Mutating a nanobody against an Orientia tsutsugamushi TPR repeat protein

The starting design is a 121-residue nanobody that lies across the helices of a TPR repeat family protein from Orientia tsutsugamushi, touching them with its framework and all three CDR loops. Every structure here is computed, and every effect reflects a prediction model's assessment of the interface, not a measurement.

Target sequence: MAVAYYAKGISLCELWQHQKAIKHYGAAIQYNPNDADFYISKGISLYELGQHQEAIDLFRNWLR

Starting nanobody: QVQLQESGGGLVQPGGSLRLSCAASGFTLSTDHMSWVRQAPGEGREWVSTIARGTGRPYYADSVEGRFTIARDNVKNTLYLLMDSLKSDDTAVYYCARVTGGGDEPGKTYWGQGTQVTVSS

Residues are numbered sequentially along each chain, without an antibody numbering scheme. The nanobody's Val37, Trp47 and Trp111 cover a hydrophobic surface made of target Tyr47, Phe59, Trp62 and Leu63. In CDR2, Arg53 and Arg57 form salt bridges with target Asp37 and Glu48, respectively. CDR3 sets Val99 against target Ile40 and Trp62, and its backbone hydrogen-bonds to the target's stretch from Asp35 to Asp37. Each step mutates the current lead, meaning the best design so far, and is compared with it.

1. What does glutamate do in place of Ser35 in CDR1? It is predicted to destabilize the complex. Both side chains rest against target Trp62, but nearby contacts shift: among other changes, binder Tyr59 gains packing with target Phe59, while binder Trp47 loses it with target Tyr47. A negative charge is probably costly in such hydrophobic surroundings.

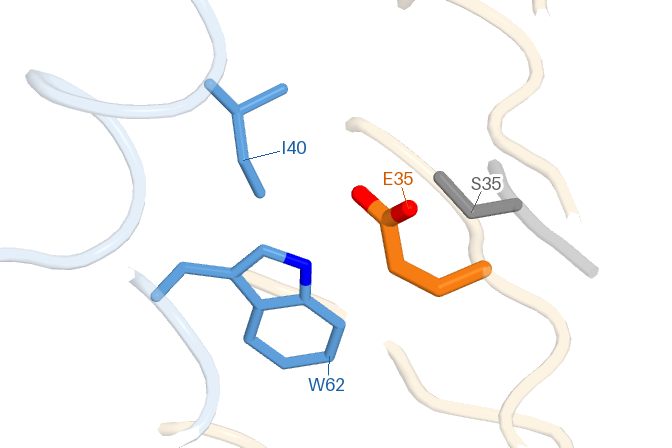
Glutamate (orange) in place of Ser35 (gray), with target Ile40 and Trp62 (blue). In every panel, a dashed line is a polar contact in that particular model; the text goes by what most predictions agree on, which may be fewer bonds.

2. How about arginine in place of Thr50 in CDR2, together with alanine in place of Gly107 in CDR3? The pair is predicted to destabilize the complex severely, and no reliable binding arrangement emerges. Thr50 sits at the edge of target Ile40 and Ile44, while Gly107 bonds through its backbone to target Asp35 and Ala36. A charge beside the isoleucines or a methyl group in the close-fitting loop could be responsible.

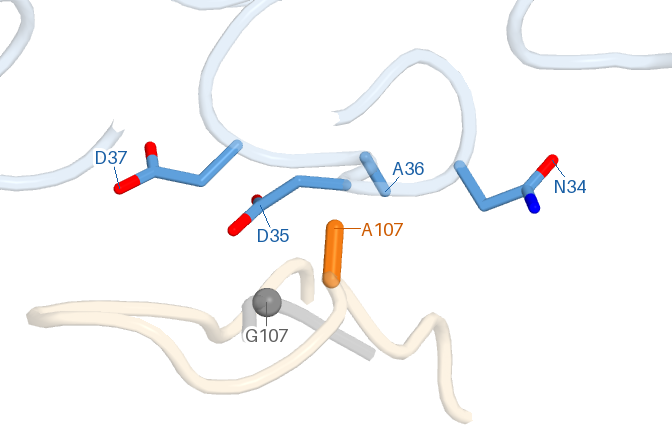
Alanine in place of Gly107, overlaid on the earlier pose, with target Asn34 through Asp37.

3. What happens with asparagine in place of Gly107, as a single mutation? The prediction is a destabilized complex. Glycine's backbone hydrogen bonds to target Asp35 and Ala36 vanish, and asparagine only grazes that region. Farther away, binder Asp62 loses its hydrogen bond to target His52. The larger residue seems to keep the two backbones from meeting.

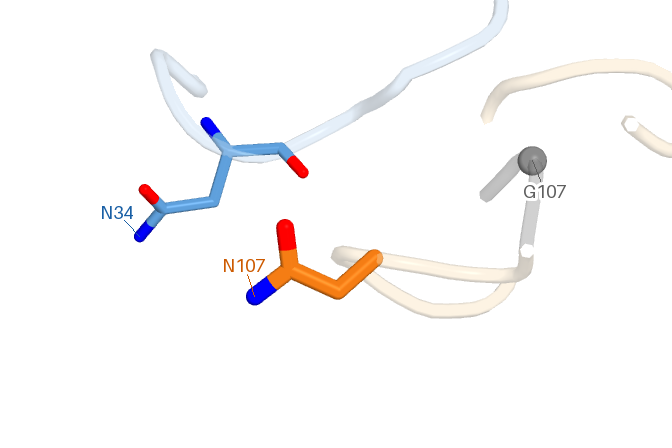
Asparagine in place of Gly107 near target Asn34, with the old binder overlaid on the new pose.

4. How does glutamate fare in place of Thr109 in CDR3? This mutation is predicted to destabilize the complex. Glutamate keeps a hydrogen bond to target Trp62 but trades threonine's packing against that ring for contact with target Ala36. Binder Gly107 also loses its backbone bond to that alanine, suggesting that the longer side chain disturbs the loop's fit.

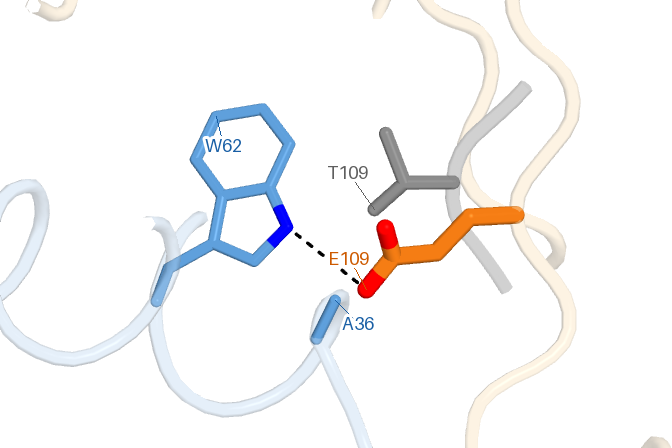
Glutamate in place of Thr109, with target Ala36 and Trp62.

5. What comes of tyrosine in place of Arg57 in CDR2? The model predicts that it destabilizes the complex. Arginine lies against target Trp16 and forms a salt bridge with target Glu48, whereas tyrosine merely brushes the glutamate. A neutral ring cannot supply the charge pairing, which likely accounts for the loss.

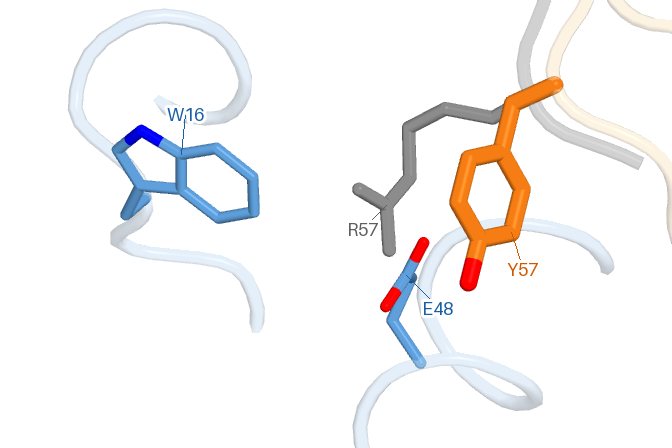
Tyrosine in place of Arg57, with target Trp16 and Glu48.

6. What about serine in place of Gly107? Predicted stability is essentially unchanged, so the starting design remains the current lead. Serine retains the backbone bond to target Asp35, and its hydroxyl bonds to that residue and to the backbone of target Ala36 and Asp37. These additions may simply offset the loss of glycine's direct backbone-to-backbone bond with the alanine.

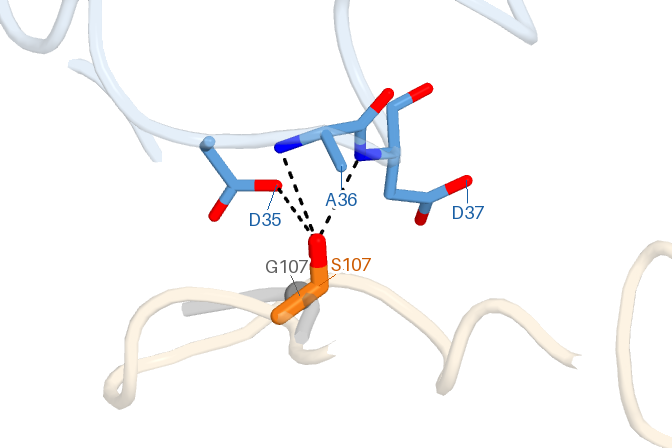
Serine in place of Gly107, with target Asp35, Ala36 and Asp37.

7. How does the interface respond to tryptophan in place of Val99 in CDR3? Strong destabilization is predicted, and the model cannot place the nanobody with confidence. Valine nestles among target Ala36, Asp37, Ile40 and Trp62. Tryptophan is also hydrophobic, but its double ring is probably much too large for that space.

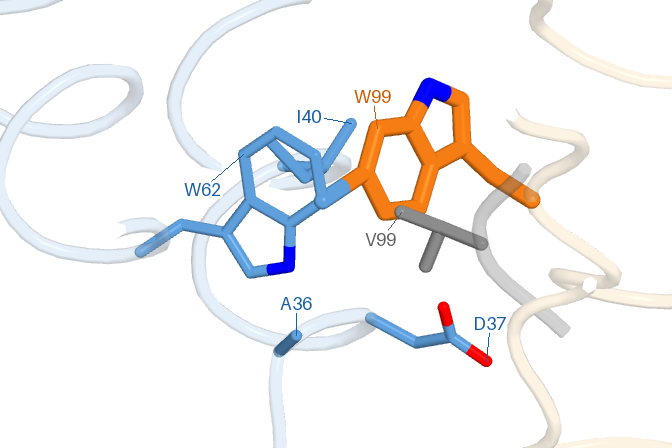
Tryptophan in place of Val99, with target Ala36, Asp37, Ile40 and Trp62.

8. What follows from lysine in place of Arg57, along with valine in place of Glu105 in CDR3? Together they are predicted to stabilize the complex, and both enter the current lead. Lysine keeps the salt bridge to target Glu48 but gives up target Trp16. Glu105 only skims target Asp35, and valine has no lasting target contact. Elsewhere, binder Trp47 gains target Ile56 and binder Ser35 leaves target Trp62. Removing an acid near an acidic patch may ease repulsion, though neither mutation can be credited alone.

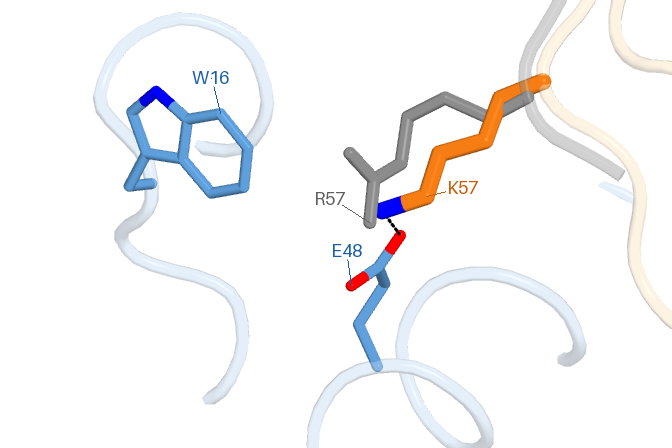
Lysine in place of Arg57, with target Trp16 and Glu48.

9. What does serine do in place of Pro106 in CDR3? It is predicted to stabilize the complex and is carried forward. In the design it modifies, proline has only glancing contact with target Asn32 and Asp35, and serine likewise just grazes the aspartate. The contacts do not explain the gain, although releasing proline's backbone constraint might let the loop settle more comfortably.

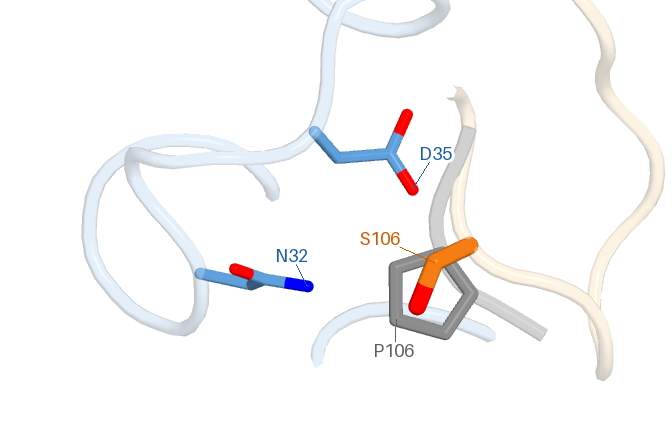
Serine in place of Pro106, with target Asn32 and Asp35.

10. How about tyrosine in place of Ala97, at the base of CDR3? This step is predicted to destabilize the complex greatly, leaving no trustworthy pose to inspect. Alanine's lone methyl group already reaches target Trp62, so there is presumably little room for an aromatic ring.

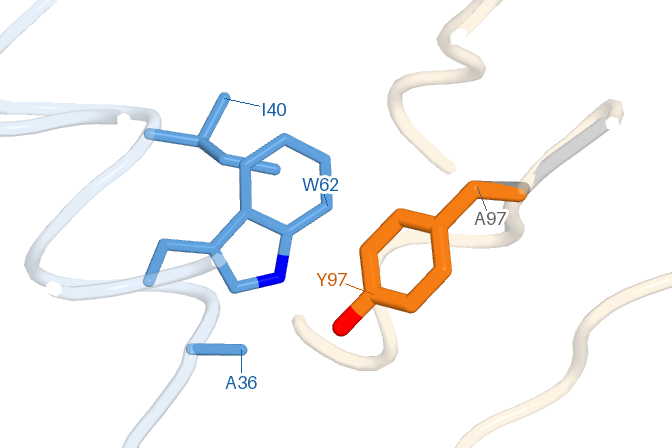
Tyrosine in place of Ala97, overlaid on the earlier pose, with target Ala36, Ile40 and Trp62.

11. What if arginine returns in place of Lys57, and glutamate in place of Val105? The double reversal is predicted to destabilize the complex. Arginine regains target Trp16 while keeping the salt bridge, binder Ser35 meets target Trp62 again, and the glutamate finds no steady partner. More contacts evidently need not mean a better design. The lysine and valine pair is still preferred with Ser106 present, though their separate roles remain unresolved.

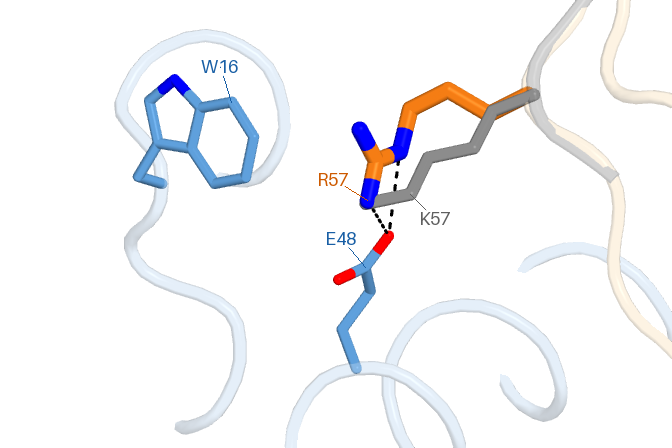
Arginine in place of Lys57, with target Trp16 and Glu48.

12. How does CDR3 take serine in place of Gly107 plus isoleucine in place of Lys108? The complex is predicted to be sharply destabilized. This time serine only brushes target Asp35 and Ala36, and glycine's backbone bonds are gone. Isoleucine loses lysine's faint contact with target Ala36. Serine alone is neutral in step 6, but the loop has changed since then, so the cause could be the isoleucine, the new surroundings or the combination.

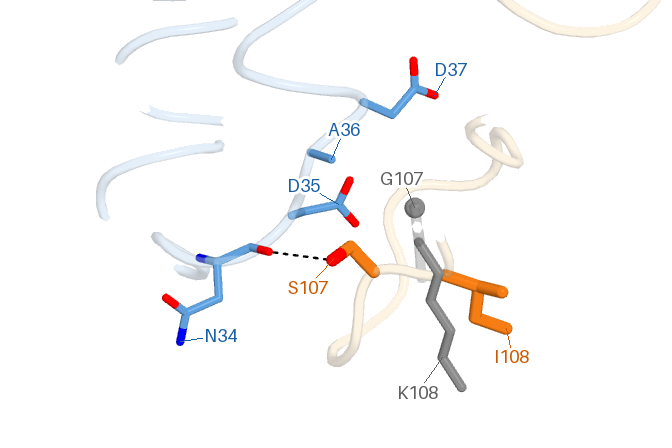
Serine in place of Gly107 and isoleucine in place of Lys108, with target Asn34 through Asp37.

13. What is the effect of glutamine in place of Tyr59 in CDR2? It is predicted to destabilize the complex heavily, and the nanobody's position becomes uncertain. Tyrosine spreads its ring across target Ile44, Tyr47 and Glu48 and hydrogen-bonds to the last of these. Glutamine can make hydrogen bonds too, but it lacks the broad, flat surface that this site appears to need.

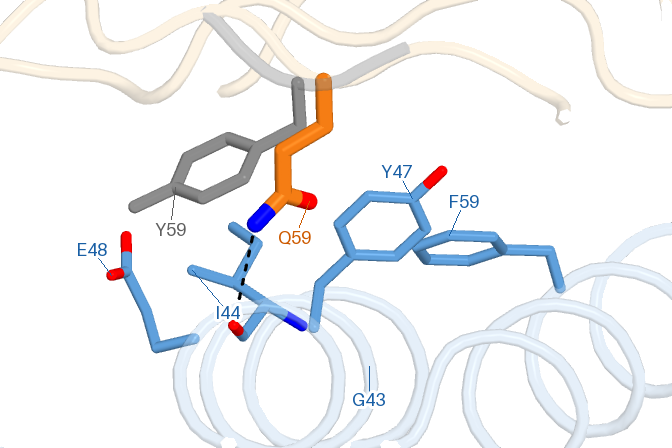
Glutamine in place of Tyr59, with target Ile44, Tyr47, Glu48 and Phe59.

14. What happens with arginine in place of Thr100 in CDR3? Destabilization of the complex is predicted. Like threonine, arginine makes only marginal contact with target Asp37, and no salt bridge forms. Meanwhile, binder Gly107 loses its backbone bond to target Asp35. The new charge apparently disturbs the loop without finding a partner.

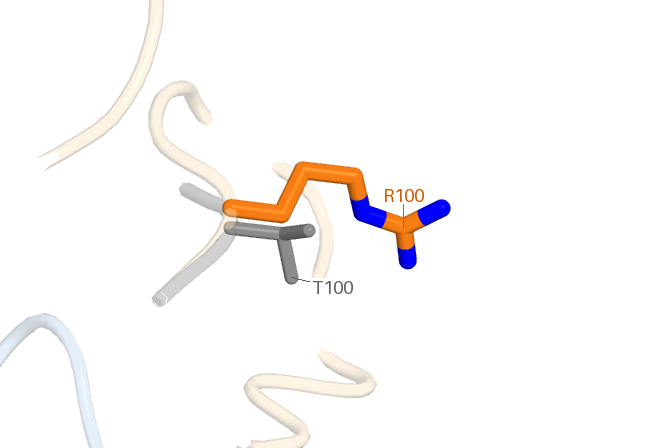
Arginine in place of Thr100, with no target residue near enough to be drawn.

15. How does tyrosine fare in place of His33 in CDR1? The mutation is predicted to destabilize the complex. Histidine rests against target Ile40, while tyrosine also reaches target Asp37, Ser41 and Ile44 and hydrogen-bonds to the serine. These local gains do not explain the outcome. Binder Arg45 does lose its bond to the backbone of target Leu63, so fitting the larger ring may carry a cost elsewhere.

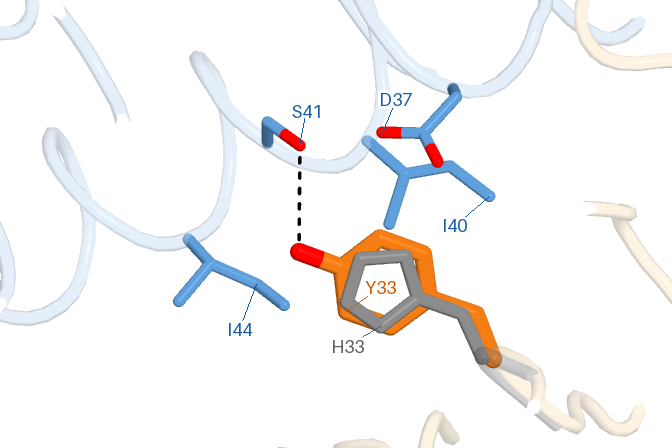
Tyrosine in place of His33, with target Asp37, Ile40, Ser41 and Ile44.

16. What comes of leucine in place of Thr50? The model predicts that it stabilizes the complex, and it joins the current lead. Threonine hardly reaches target Ile40 and Ile44, whereas leucine packs against both. A longer, nonpolar side chain plausibly fills a gap over this hydrophobic patch, outweighing the lost contact between binder Ala97 and target Trp62.

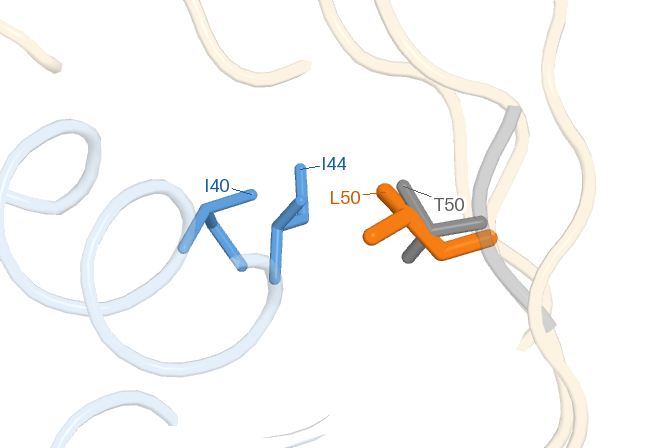
Leucine in place of Thr50, with target Ile40 and Ile44.

17. What about tyrosine in place of His33, combined with serine in place of Gly102 in CDR3? Predicted stability stays about level, and neither mutation is kept. Tyrosine exchanges the hydrogen bond that histidine now makes to target Asp37 for one to target Ser41, and touches both target Ile40 and Ile44. Serine preserves glycine's backbone bond to target Asp37, packs against target Tyr6, Asp37 and Phe38, and bonds to target Asp35. It may offset a cost of tyrosine, but Leu50 has also arrived since step 15, so that is uncertain.

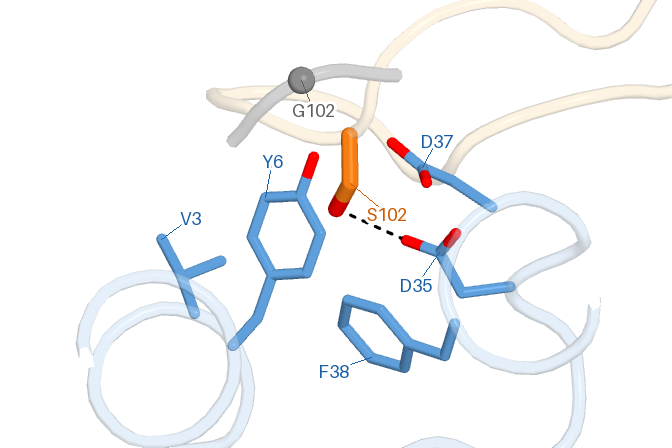
Serine in place of Gly102 near target Tyr6, Asp35, Asp37 and Phe38, with the old binder overlaid on the new pose.

The best design overall comes from step 16 and carries Leu50, Lys57, Val105 and Ser106. Together these mutations are predicted to stabilize the complex greatly relative to the start, and the interface is modelled with confidence.

Final nanobody: QVQLQESGGGLVQPGGSLRLSCAASGFTLSTDHMSWVRQAPGEGREWVSLIARGTGKPYYADSVEGRFTIARDNVKNTLYLLMDSLKSDDTAVYYCARVTGGGDVSGKTYWGQGTQVTVSS

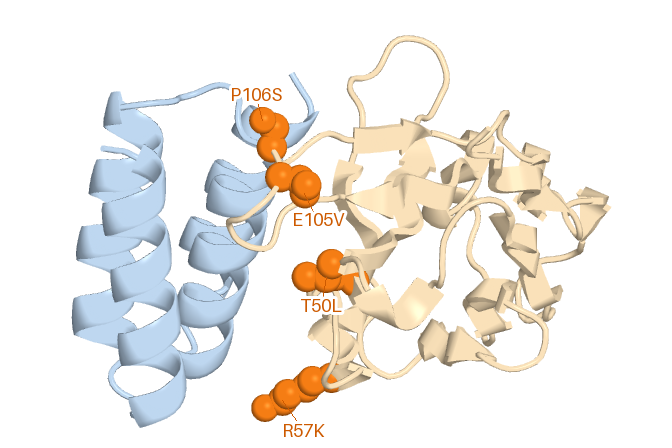
The whole final complex, with the target in pale blue, the nanobody in pale orange and the mutated side chains as orange spheres.

The predictions favor a binder that covers this target's hydrophobic helix faces with side chains of well-matched size. That means leucine at binder position 50 against target Ile40 and Ile44, an aromatic tyrosine at 59, and compact residues at 97 and 99. Framework Val37, Trp47 and Trp111 cover the neighboring surface, though no step tests them.

Around that core, the favored design pairs binder Lys57 with target Glu48 and retains the untested Arg53 opposite target Asp37. Its CDR3 bonds to target Asp35 through Asp37 using the backbones of Gly102 and Gly107, with serine preferred at 106 and valine at 105 supported only in combination with Lys57. The predictions argue against large rings at binder positions 97 and 99, glutamate at 35 or 109, giving up the salt bridge at 57, and loop mutations that break backbone hydrogen bonds without replacing them.